# Designing an antibody Fv against a TRAM domain

The target is the TRAM domain of tRNA-2-methylthio-N(6)-dimethylallyladenosine synthase from Prochlorococcus marinus subsp. pastoris.

Target sequence: QRYLNNIESVLIEGLNPKNNAQMMGRTRTNRLTFVEISKNIEFNYSYGDEINVKITEARSFSLSGQIYK

Starting Fv, numbered sequentially along each chain: VH: QVQLVQSGAEVKKPGSSVKVSCKASGGTSSGGDINWVRQAPGQGLEWMGGILPARGTANYAQKFQGRVTITADKSTSTAYMELSSLRSEDTAVYYCARLKFIVQRRVSSLDVWGQGTTVTVSS VL: QSVLTQPPSASGTPGQRVTISCSGSSSNSGNYSLNWYQQLPGTAPKLLIYDKNKRSSGVPDRFSGSKSGTSASLAISGLQSEDEADYYCAAVDIISRRVVFGGGIKLTVL

Co-folded model of the target and the binder:
């Protein structure tokens, strides 16, 4: 998997409406990406921010990951 | 620190259109969801709609659907609001504002505002 | 469709505590964020209180917010003449990113 375990830049577009414990956004290659919201609130994120995400799962039409510092 | 700077005042005839710009600059974070709020003389604040500039996806208040178009130019960090078929009751100050979202706290607010653009619609 | 209702005006005297109200409900529980804005005459609105009761940067602690059920309040203690302004409550639907403003309250300091 090209994405798995890599760090990708994800443009934040909002909360996942089906699971509000996740943000959702898209990579620069336009891949839908779900990002786990950390319990550790170290940074504030706005709509339209790009964040670094470690990809932990890659599916046919979406990615999932965690915020990478 | 993010600043929003709007285009200057406009005088328009009924039936025409107006396009107001809102340029984001400054600070370490300059992007975000840009929203438009108007205020007619002596009246309250009225949300018109907003756009996520990087994606180009806009949403609109029902009252303005069909007359307002909100767009963005990522290369210049500028959002635009165009209101068509102007009437005298569209005379107002038009503000842009950034909609900030603190995801972990599930908190959102219009935290930075432009200076406002006066649009006068008169015959 | 969510509606926020505010009385049109309020008044107080210097040094007193005044409370201004905002009532209404959203269609989705827990999906909106409540804010207060101050608008001084001739100026753009300024974020005063976010998330019901948190002060924005630079806002004096004599401004406080609270929420109980469908009602929210902004309290101003030690009222000063510069507090004369319009005050708006607002709600943001954090899922749809739609915004609703109350009608505003004109606060007069006598």
């Amino acid at each position: 998997q090209r994405y798995l375990n890599n760090i990708e830049s994800v443009l934040i577009e909002g909360l996942n409406p089906k699971n509000n414990a996740q943000m959702m956004g898209r990579t620069r290659t336009n891949r839908l990406t779900f990002v786990e919201i950390s319990k550790n609130i170290e940074f504030n994120y706005s709509y339209g921010d790009e964040i670094n995400v470690k990809i932990t799962e890659a599916r046919s039409f979406s990615l999932s990951g965690q915020i990478y510092k | 620190q993010v600043q929003l700077v709007q285009s200057g005042a406009e005088v328009k005839k009924p039936g025409s259109s107006v396009k107001v710009s809102c340029k984001a600059s400054g600070g370490t974070s300059s992007g975000g969801d840009i929203n438009w709020v108007r205020q007619a003389p002596g009246q309250g604040l009225e949300w018109m709609g907003g756009i996520l500039p990087a994606r180009g996806t806009a949403n609109y208040a029902q009252k303005f659907q069909g007359r307002v178009t909100i767009t963005a130019d990522k290369s210049t960090s500028t959002a635009y609001m165009e209101l068509s078929s102007l009437r005298s009751e569209d005379t107002a100050v038009y503000y842009c504002a950034r909609l900030k979202f603190i995801v972990q706290r599930r908190v959102s607010s219009l935290d930075v505002w432009g200076q406002g653009t006066t649009v006068t619609v008169s015959s | 469709q969510s509606v926020l209702t505010q009385p049109p005006s309020a008044s107080g005297t210097p040094g007193q505590r005044v409370t201004i109200s905002c009532s209404g409900s959203s269609s989705n529980s827990g999906n909106y964020s409540l804010n207060w804005y101050q608008q001084l005459p001739g100026t753009a609105p300024k974020l005063l209180i976010y998330d019901k009761n948190k002060r924005s940067s630079g806002v004096p602690d004599r401004f406080s917010g609270s929420k109980s059920g469908t009602s929210a309040s902004l309290a101003i203690s030690g009222l000063q003449s510069e507090d004369e302004a319009d005050y708006y409550c607002a709600a943001v639907d954090i899922i749809s990113r739609r915004v609703v403003f109350g009608g505003g309250i004109k606060l007069t300091v006598l």

All structures and outcomes here are computed predictions, with nothing measured by experiment.

## CDR-H2 and the residues around target Tyr47

Trial 1. Heavy Leu52 rests against target Glu13 and Tyr47, heavy Arg106 against target Asn20, and light Arg97 against target Tyr47. Is binding up, down or flat with phenylalanine in place of Leu52, tyrosine in place of Arg106 and proline in place of Arg97?

Result: Predicted binding is down, so the starting design remains the parent sequence, on which the next changes are made. The variant has no reliable modelled position, leaving the cause unclear.

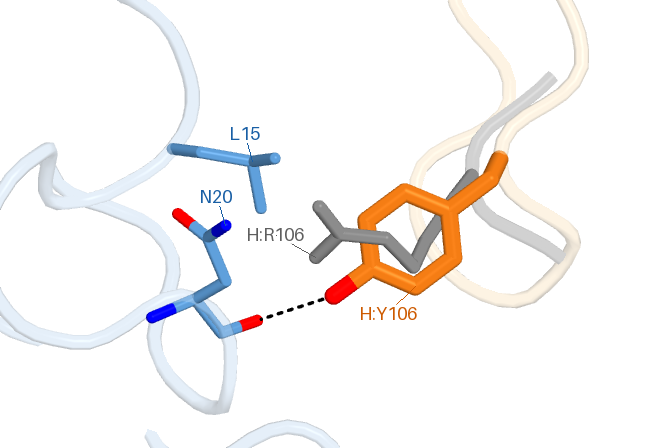
Tyrosine (new, orange) in place of heavy Arg106 (old, gray), with target Leu15 and Asn20 (blue). Here and below, any dashes link polar atoms that lie close in one sampled model; some don't hold up in repeat predictions, and the text doesn't count them.

Trial 2. Heavy Leu52 and Arg106 have those same contacts, and heavy Ile102 touches target Asn44. Is it favourable to put glycine in place of Leu52, leucine in place of Ile102 and serine in place of Arg106?

Result: No, it is predicted to be unfavourable, and the parent sequence stays. The complex is uncertain, though losing the packing of Leu52 may contribute.

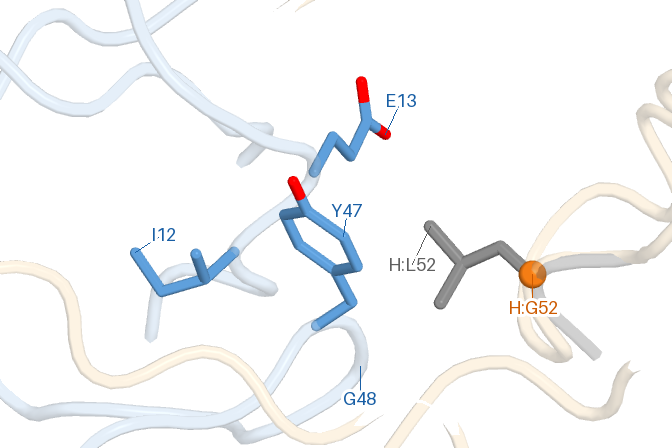
Glycine in place of heavy Leu52, overlaid on the parent's pose, with target Ile12, Glu13, Tyr47 and Gly48.

Trial 3. Heavy Asp33 and light Arg97 both lie against target Tyr47. Could glutamate in place of Asp33 and lysine in place of Arg97 boost binding?

Result: Yes, predicted binding improves, and both changes enter the parent sequence. Both residues still touch Tyr47, and the lysine hydrogen-bonds to the backbone of target Glu13. Heavy Gly32 gains a backbone hydrogen bond with target Tyr47, while heavy Arg55 reaches target Leu11 and bonds to target Asn30. With the charges unchanged, a better geometric fit is the likely reason.

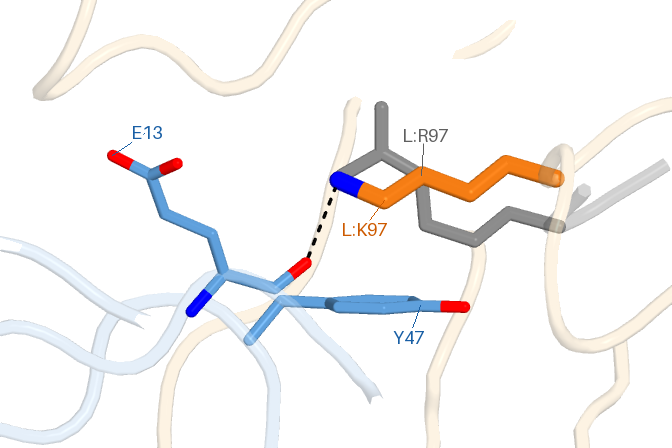
Lysine in place of light Arg97, with target Glu13 and Tyr47.

Trial 4. Heavy Phe101 touches target Leu15 and Tyr47 and has a backbone hydrogen bond to target Ser46, while light Lys97 meets target Glu13 and Tyr47. What is the likely effect of tyrosine in place of Phe101 and asparagine in place of Lys97?

Result: No real change is predicted, and neither is kept. The tyrosine pairs backbones with target Tyr47 and heavy Lys100 bonds to target Ser46, but the Lys97 bond and some packing on target Leu15 disappear. Gains and losses may cancel.

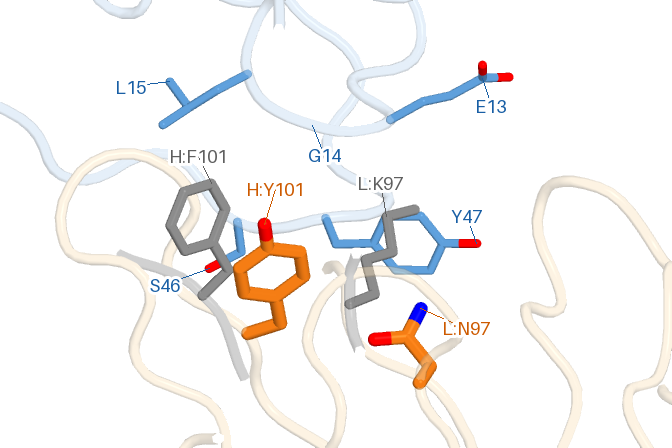
Tyrosine in place of heavy Phe101 and asparagine in place of light Lys97, with target Glu13, Leu15, Ser46 and Tyr47.

Trial 5. Heavy Ser30 grazes target Ser46 and Asp49, and heavy Leu52 sits on target Glu13 and Tyr47. Which way does affinity move with isoleucine in place of Ser30 and valine in place of Leu52?

Result: Predicted affinity moves far downward, and the parent sequence stands. No dependable complex emerges. Valine may be too short to fill leucine's place, but the isoleucine could equally be responsible.

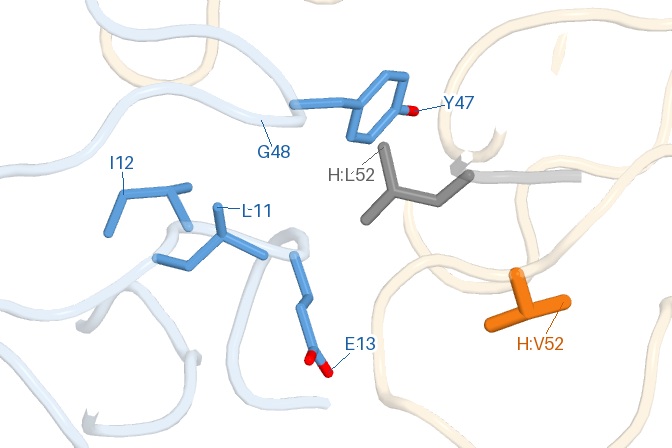
Valine in place of heavy Leu52, overlaid on the parent's pose, with target Leu11, Glu13 and Tyr47.

## CDR-H3 and the light-chain loops

Trial 6. Heavy Lys100 skims target Ser46 and Tyr47, heavy Phe101 contacts both and target Leu15, and light Ile94 also touches Leu15. Is binding up, down or flat with arginine in place of Lys100, leucine in place of Phe101 and proline in place of Ile94?

Result: Predicted binding is sharply up, and all three join the parent sequence. Leucine keeps phenylalanine's contacts and adds packing on target Ser46, while arginine remains peripheral. Target Tyr47 gains hydrogen bonds with the proline's backbone and heavy Ser108, although heavy Gly32 and Val103 lose backbone bonds to the target. The smaller leucine may let the loops settle around Tyr47, but no change is tested alone.

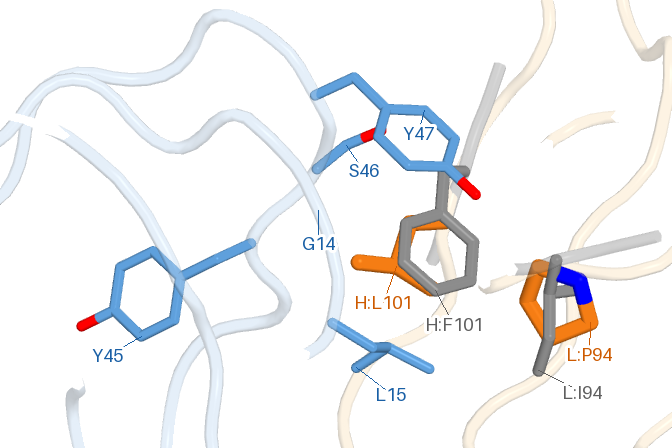
Leucine in place of heavy Phe101 and proline in place of light Ile94, with target Leu15, Ser46 and Tyr47.

Trial 7. Heavy Val103 nestles against target Met23, Ile37 and Tyr45, and light Ile95 against target Leu15 and Pro17. Could alanine in place of Val103 and methionine in place of Ile95 boost binding?

Result: No, predicted binding stays level, and neither is adopted. Methionine preserves isoleucine's contacts, while alanine reaches only target Met23. These nonpolar patches seem to tolerate some variation in size.

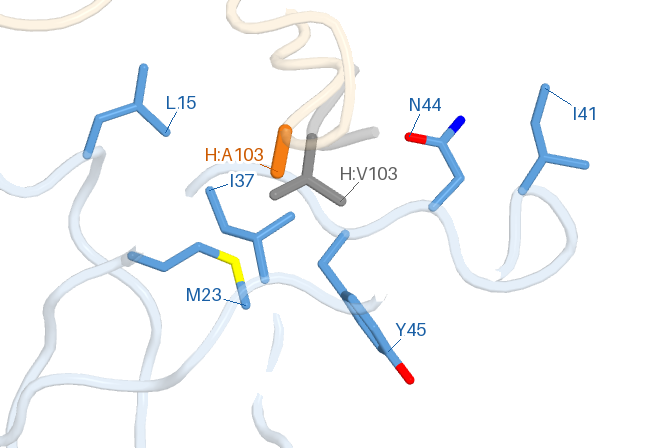
Alanine in place of heavy Val103, with target Met23, Ile37 and Tyr45.

Trial 8. Heavy Gln104 hydrogen-bonds to the backbone of target Ile41, while light Asn31 has no lasting target contact. What is the likely effect of leucine in place of Gln104 and histidine in place of Asn31?

Result: A large loss in binding is predicted, and both are dropped. Leucine lies against target Ile37 and Phe43, and the Fv shifts. Heavy Leu52, Leu99 and Leu101 lose their packing on target Glu13, Tyr47 and Leu15, respectively. The new hydrophobic contact may draw the binder away from its central ones.

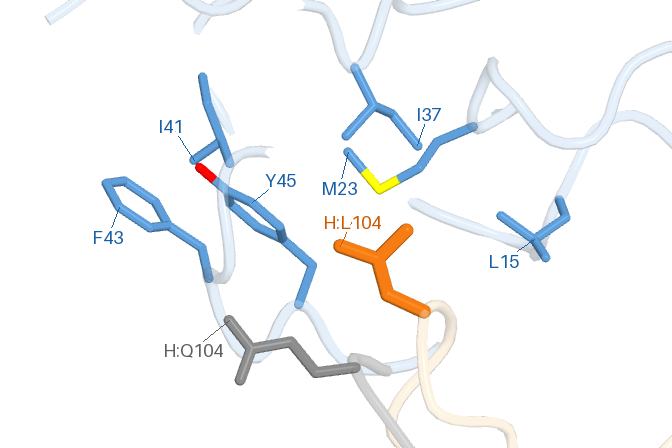
Leucine in place of heavy Gln104, the parent overlaid on the new pose, with target Ile37, Ile41 and Phe43.

Trial 9. Heavy Leu101 touches target Leu15, Ser46 and Tyr47, heavy Ile102 brushes target Asn44, and light Asn31 lacks a steady partner on the target. Which way does affinity move with asparagine in place of Leu101, histidine in place of Ile102 and glutamine in place of Asn31?

Result: Computed affinity moves far downward, so the parent sequence stays. The asparagine pairs backbones with target Tyr47 and the histidine bonds to target Asn44. The Fv shifts, gaining a salt bridge between heavy Lys74 and target Glu50 but losing packing from heavy Leu52, Leu99 and Val103. The polar contacts apparently cannot make up for that packing.

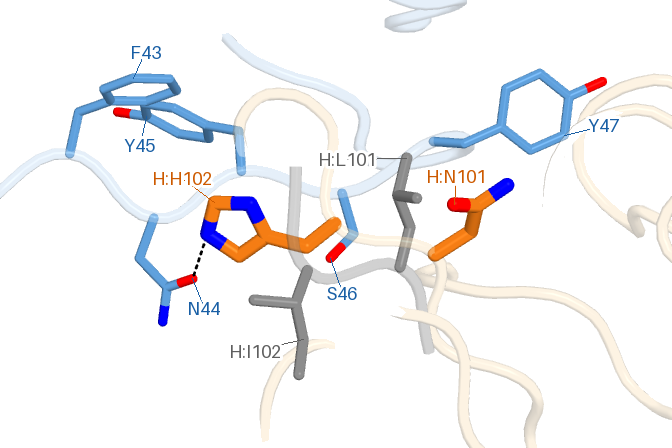
Asparagine and histidine in place of heavy Leu101 and Ile102, the parent overlaid on the new pose, with target Asn44, Ser46 and Tyr47.

Trial 10. Heavy Ser108 hydrogen-bonds to target Tyr47, and light Val92 makes no consistent target contact. Is binding up, down or flat with asparagine in place of Ser108 and serine in place of Val92?

Result: Predicted binding is up, and both enter the parent sequence. Asparagine keeps the hydrogen bond and also packs against Tyr47, while heavy Gln104 switches its bond from the backbone of target Ile41 to that of Ser38. The added packing may explain the gain, though the serine, also without steady contact, could act indirectly.

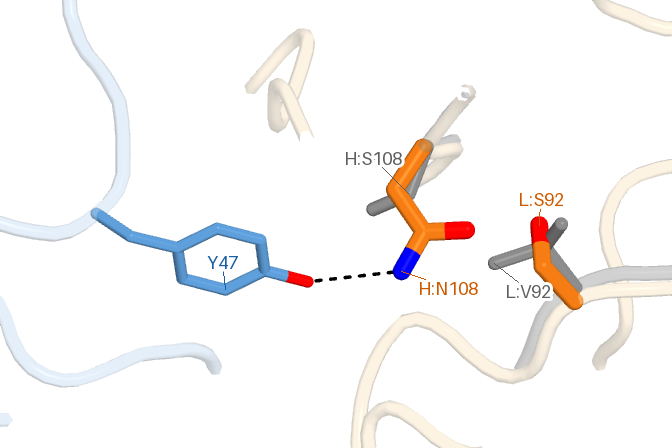
Asparagine in place of heavy Ser108 and serine in place of light Val92, with target Tyr47.

## Contacts near target Glu13, Ile37 and Leu15

Trial 11. Heavy Arg55 forms a salt bridge with target Glu13, touches target Leu11 and bonds to target Asn30, close to the like-charged target Arg26. Heavy Leu99 rests on target Tyr47. Is it favourable to put tyrosine in place of Arg55 and tryptophan in place of Leu99?

Result: No, the prediction is strongly unfavourable, and neither is kept. The variant cannot be placed with confidence. Tyrosine cannot form the salt bridge and tryptophan may crowd Tyr47, so either could be the cause.

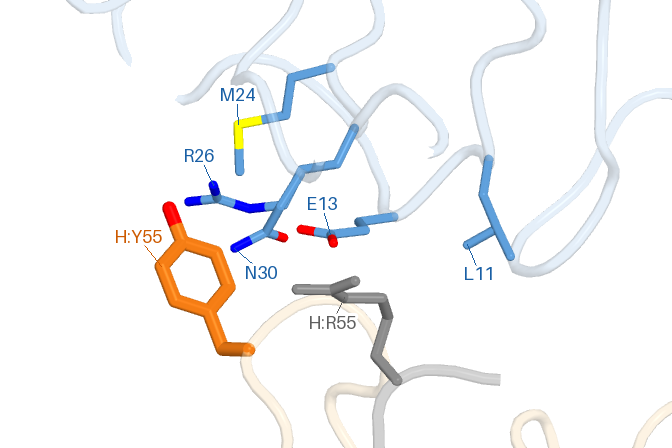
Tyrosine in place of heavy Arg55, overlaid on the parent's pose, with target Leu11, Glu13, Arg26 and Asn30.

Trial 12. Heavy Val103 meets target Met23, Ile37 and Tyr45, while heavy Gln104 bonds to the backbone of target Ser38 and touches target Ile41. Could isoleucine in place of Val103 and serine in place of Gln104 boost binding?

Result: No, binding is expected to stay level, and the parent sequence is unchanged. Isoleucine keeps valine's partners, and serine touches target Phe43 instead of glutamine's. The glutamine's hydrogen bond therefore seems dispensable.

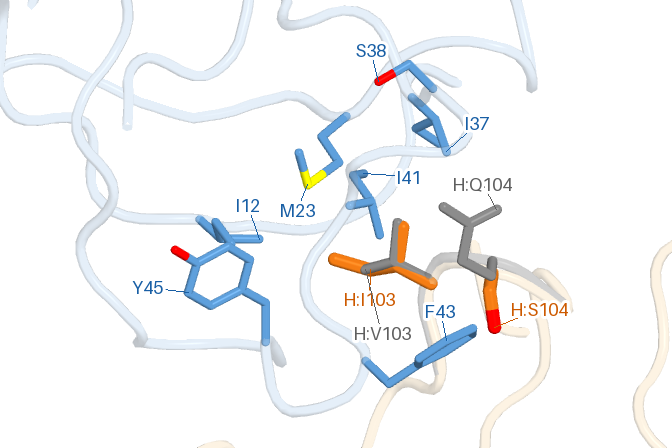
Isoleucine and serine in place of heavy Val103 and Gln104, with target Met23, Ile37, Ser38, Phe43 and Tyr45.

Trial 13. Heavy Asn108 bonds to and packs against target Tyr47. Light Pro94 has a backbone bond to the same residue and touches target Leu15. What is the likely effect of tryptophan in place of Asn108 and valine in place of Pro94?

Result: A large loss is predicted, and both are discarded. The modelled complex is unreliable, but tryptophan may be too bulky for the space beside Tyr47.

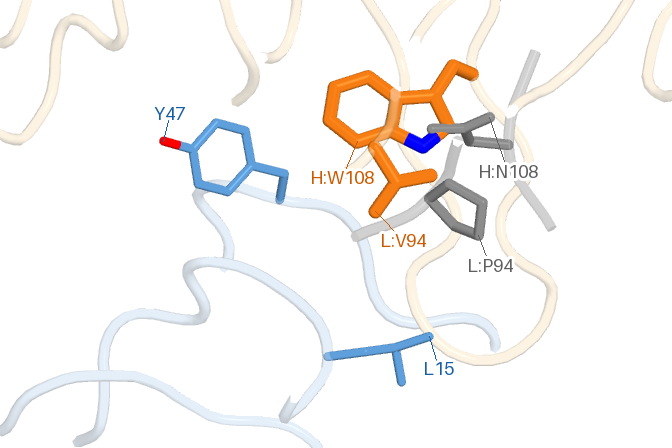
Valine in place of light Pro94 and tryptophan in place of heavy Asn108, with target Leu15 and Tyr47.

Trial 14. Heavy Pro53 has no stable contact with the target, while light Pro94 meets target Leu15 and Tyr47. Which way does affinity move with valine in place of Pro53 and isoleucine in place of Pro94?

Result: Predicted affinity stays about where it is, and the parent sequence stands. Isoleucine still touches Leu15 but lacks the bond to Tyr47, and several heavy-chain contacts rearrange. This return to the starting residue suggests that light Pro94 is not the main source of the gain in trial 6.

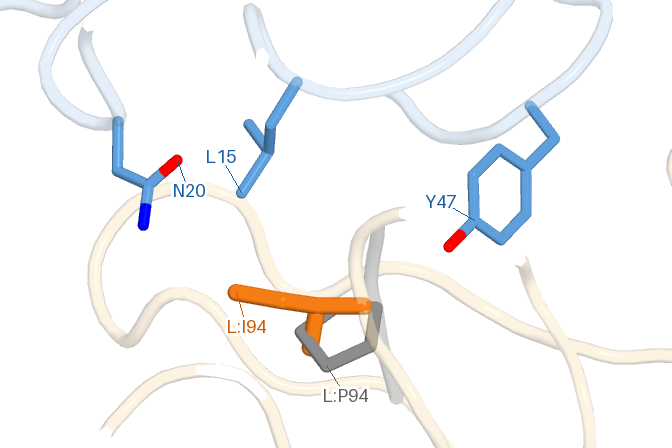
Isoleucine in place of light Pro94, with target Leu15, Asn20 and Tyr47.

## Heavy Gly32 and the surroundings of target Tyr47

Trial 15. Heavy Gly32 just grazes target Tyr47, which heavy Asn108 holds by packing and a hydrogen bond. Is binding up, down or flat with tyrosine in place of Gly32 and arginine in place of Asn108?

Result: Predicted binding is far down, and neither is retained. There is no trustworthy structure to inspect, but both larger side chains could crowd Tyr47.

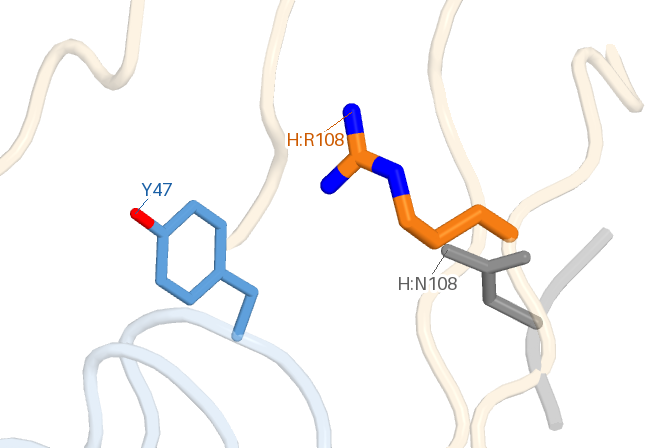
Arginine in place of heavy Asn108, with target Tyr47.

Trial 16. Heavy Gly32 skims target Tyr47, and heavy Leu52 lies against target Glu13 and Tyr47. Is it favourable to put methionine in place of Gly32 and arginine in place of Leu52?

Result: No, it is predicted to be very unfavourable, and the parent sequence stays. The binder's placement is uncertain. Added bulk at heavy 32, or a long charged side chain in leucine's place, may disrupt the fit.

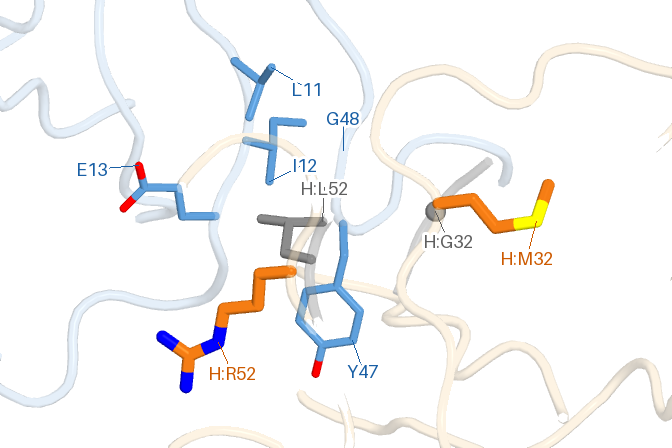
Arginine and methionine in place of heavy Leu52 and Gly32, overlaid on the parent's pose, with target Glu13, Tyr47 and Gly48.

## The whole interface

The best design comes from trial 10 and is predicted to bind far better than the start, with a confidently modelled interface. Its changed residues are heavy Glu33, Arg100, Leu101 and Asn108, and light Ser92, Pro94 and Lys97.

Final sequence: VH: QVQLVQSGAEVKKPGSSVKVSCKASGGTSSGGEINWVRQAPGQGLEWMGGILPARGTANYAQKFQGRVTITADKSTSTAYMELSSLRSEDTAVYYCARLRLIVQRRVNSLDVWGQGTTVTVSS VL: QSVLTQPPSASGTPGQRVTISCSGSSSNSGNYSLNWYQQLPGTAPKLLIYDKNKRSSGVPDRFSGSKSGTSASLAISGLQSEDEADYYCAASDPISKRVVFGGGIKLTVL

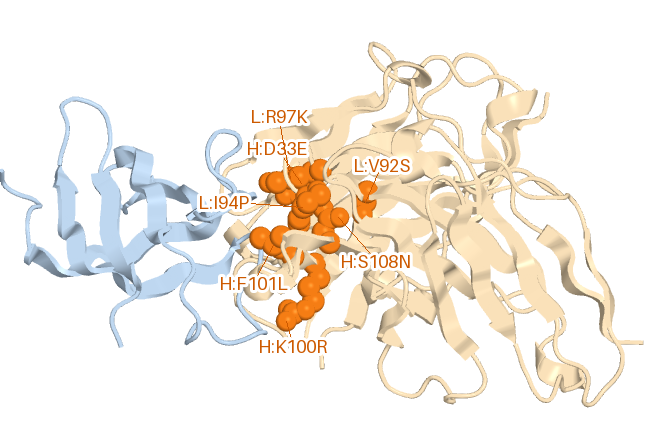
The final complex, with the target pale blue, the binder pale orange and side chains that differ from the start as orange spheres.

What does this target want from a binder? The predictions favour a close fit around target Tyr47. Leucines at heavy 52, 99 and 101 supply nonpolar packing, alongside heavy Glu33. A compact polar residue suits heavy 108, where asparagine both packs and hydrogen-bonds. Target Glu13 is best served by arginine at heavy 55 for its charge, with lysine at light 97 reaching its backbone.

Nonpolar residues at light 94 and 95 cover target Leu15 and Pro17, and another at heavy 103 meets the patch around target Met23. These positions appear to accept several shapes, and heavy 104 accommodates either glutamine or serine.

Because the changes always come in groups, the warnings are inferences. The predictions argue against replacing heavy Leu52, removing the charge at heavy 55, or putting bulky residues at heavy 32, 99 or 108. They also disfavour the variants with asparagine at heavy 101 or leucine at heavy 104, where new contacts come at the cost of packing on target Glu13, Leu15 and Tyr47.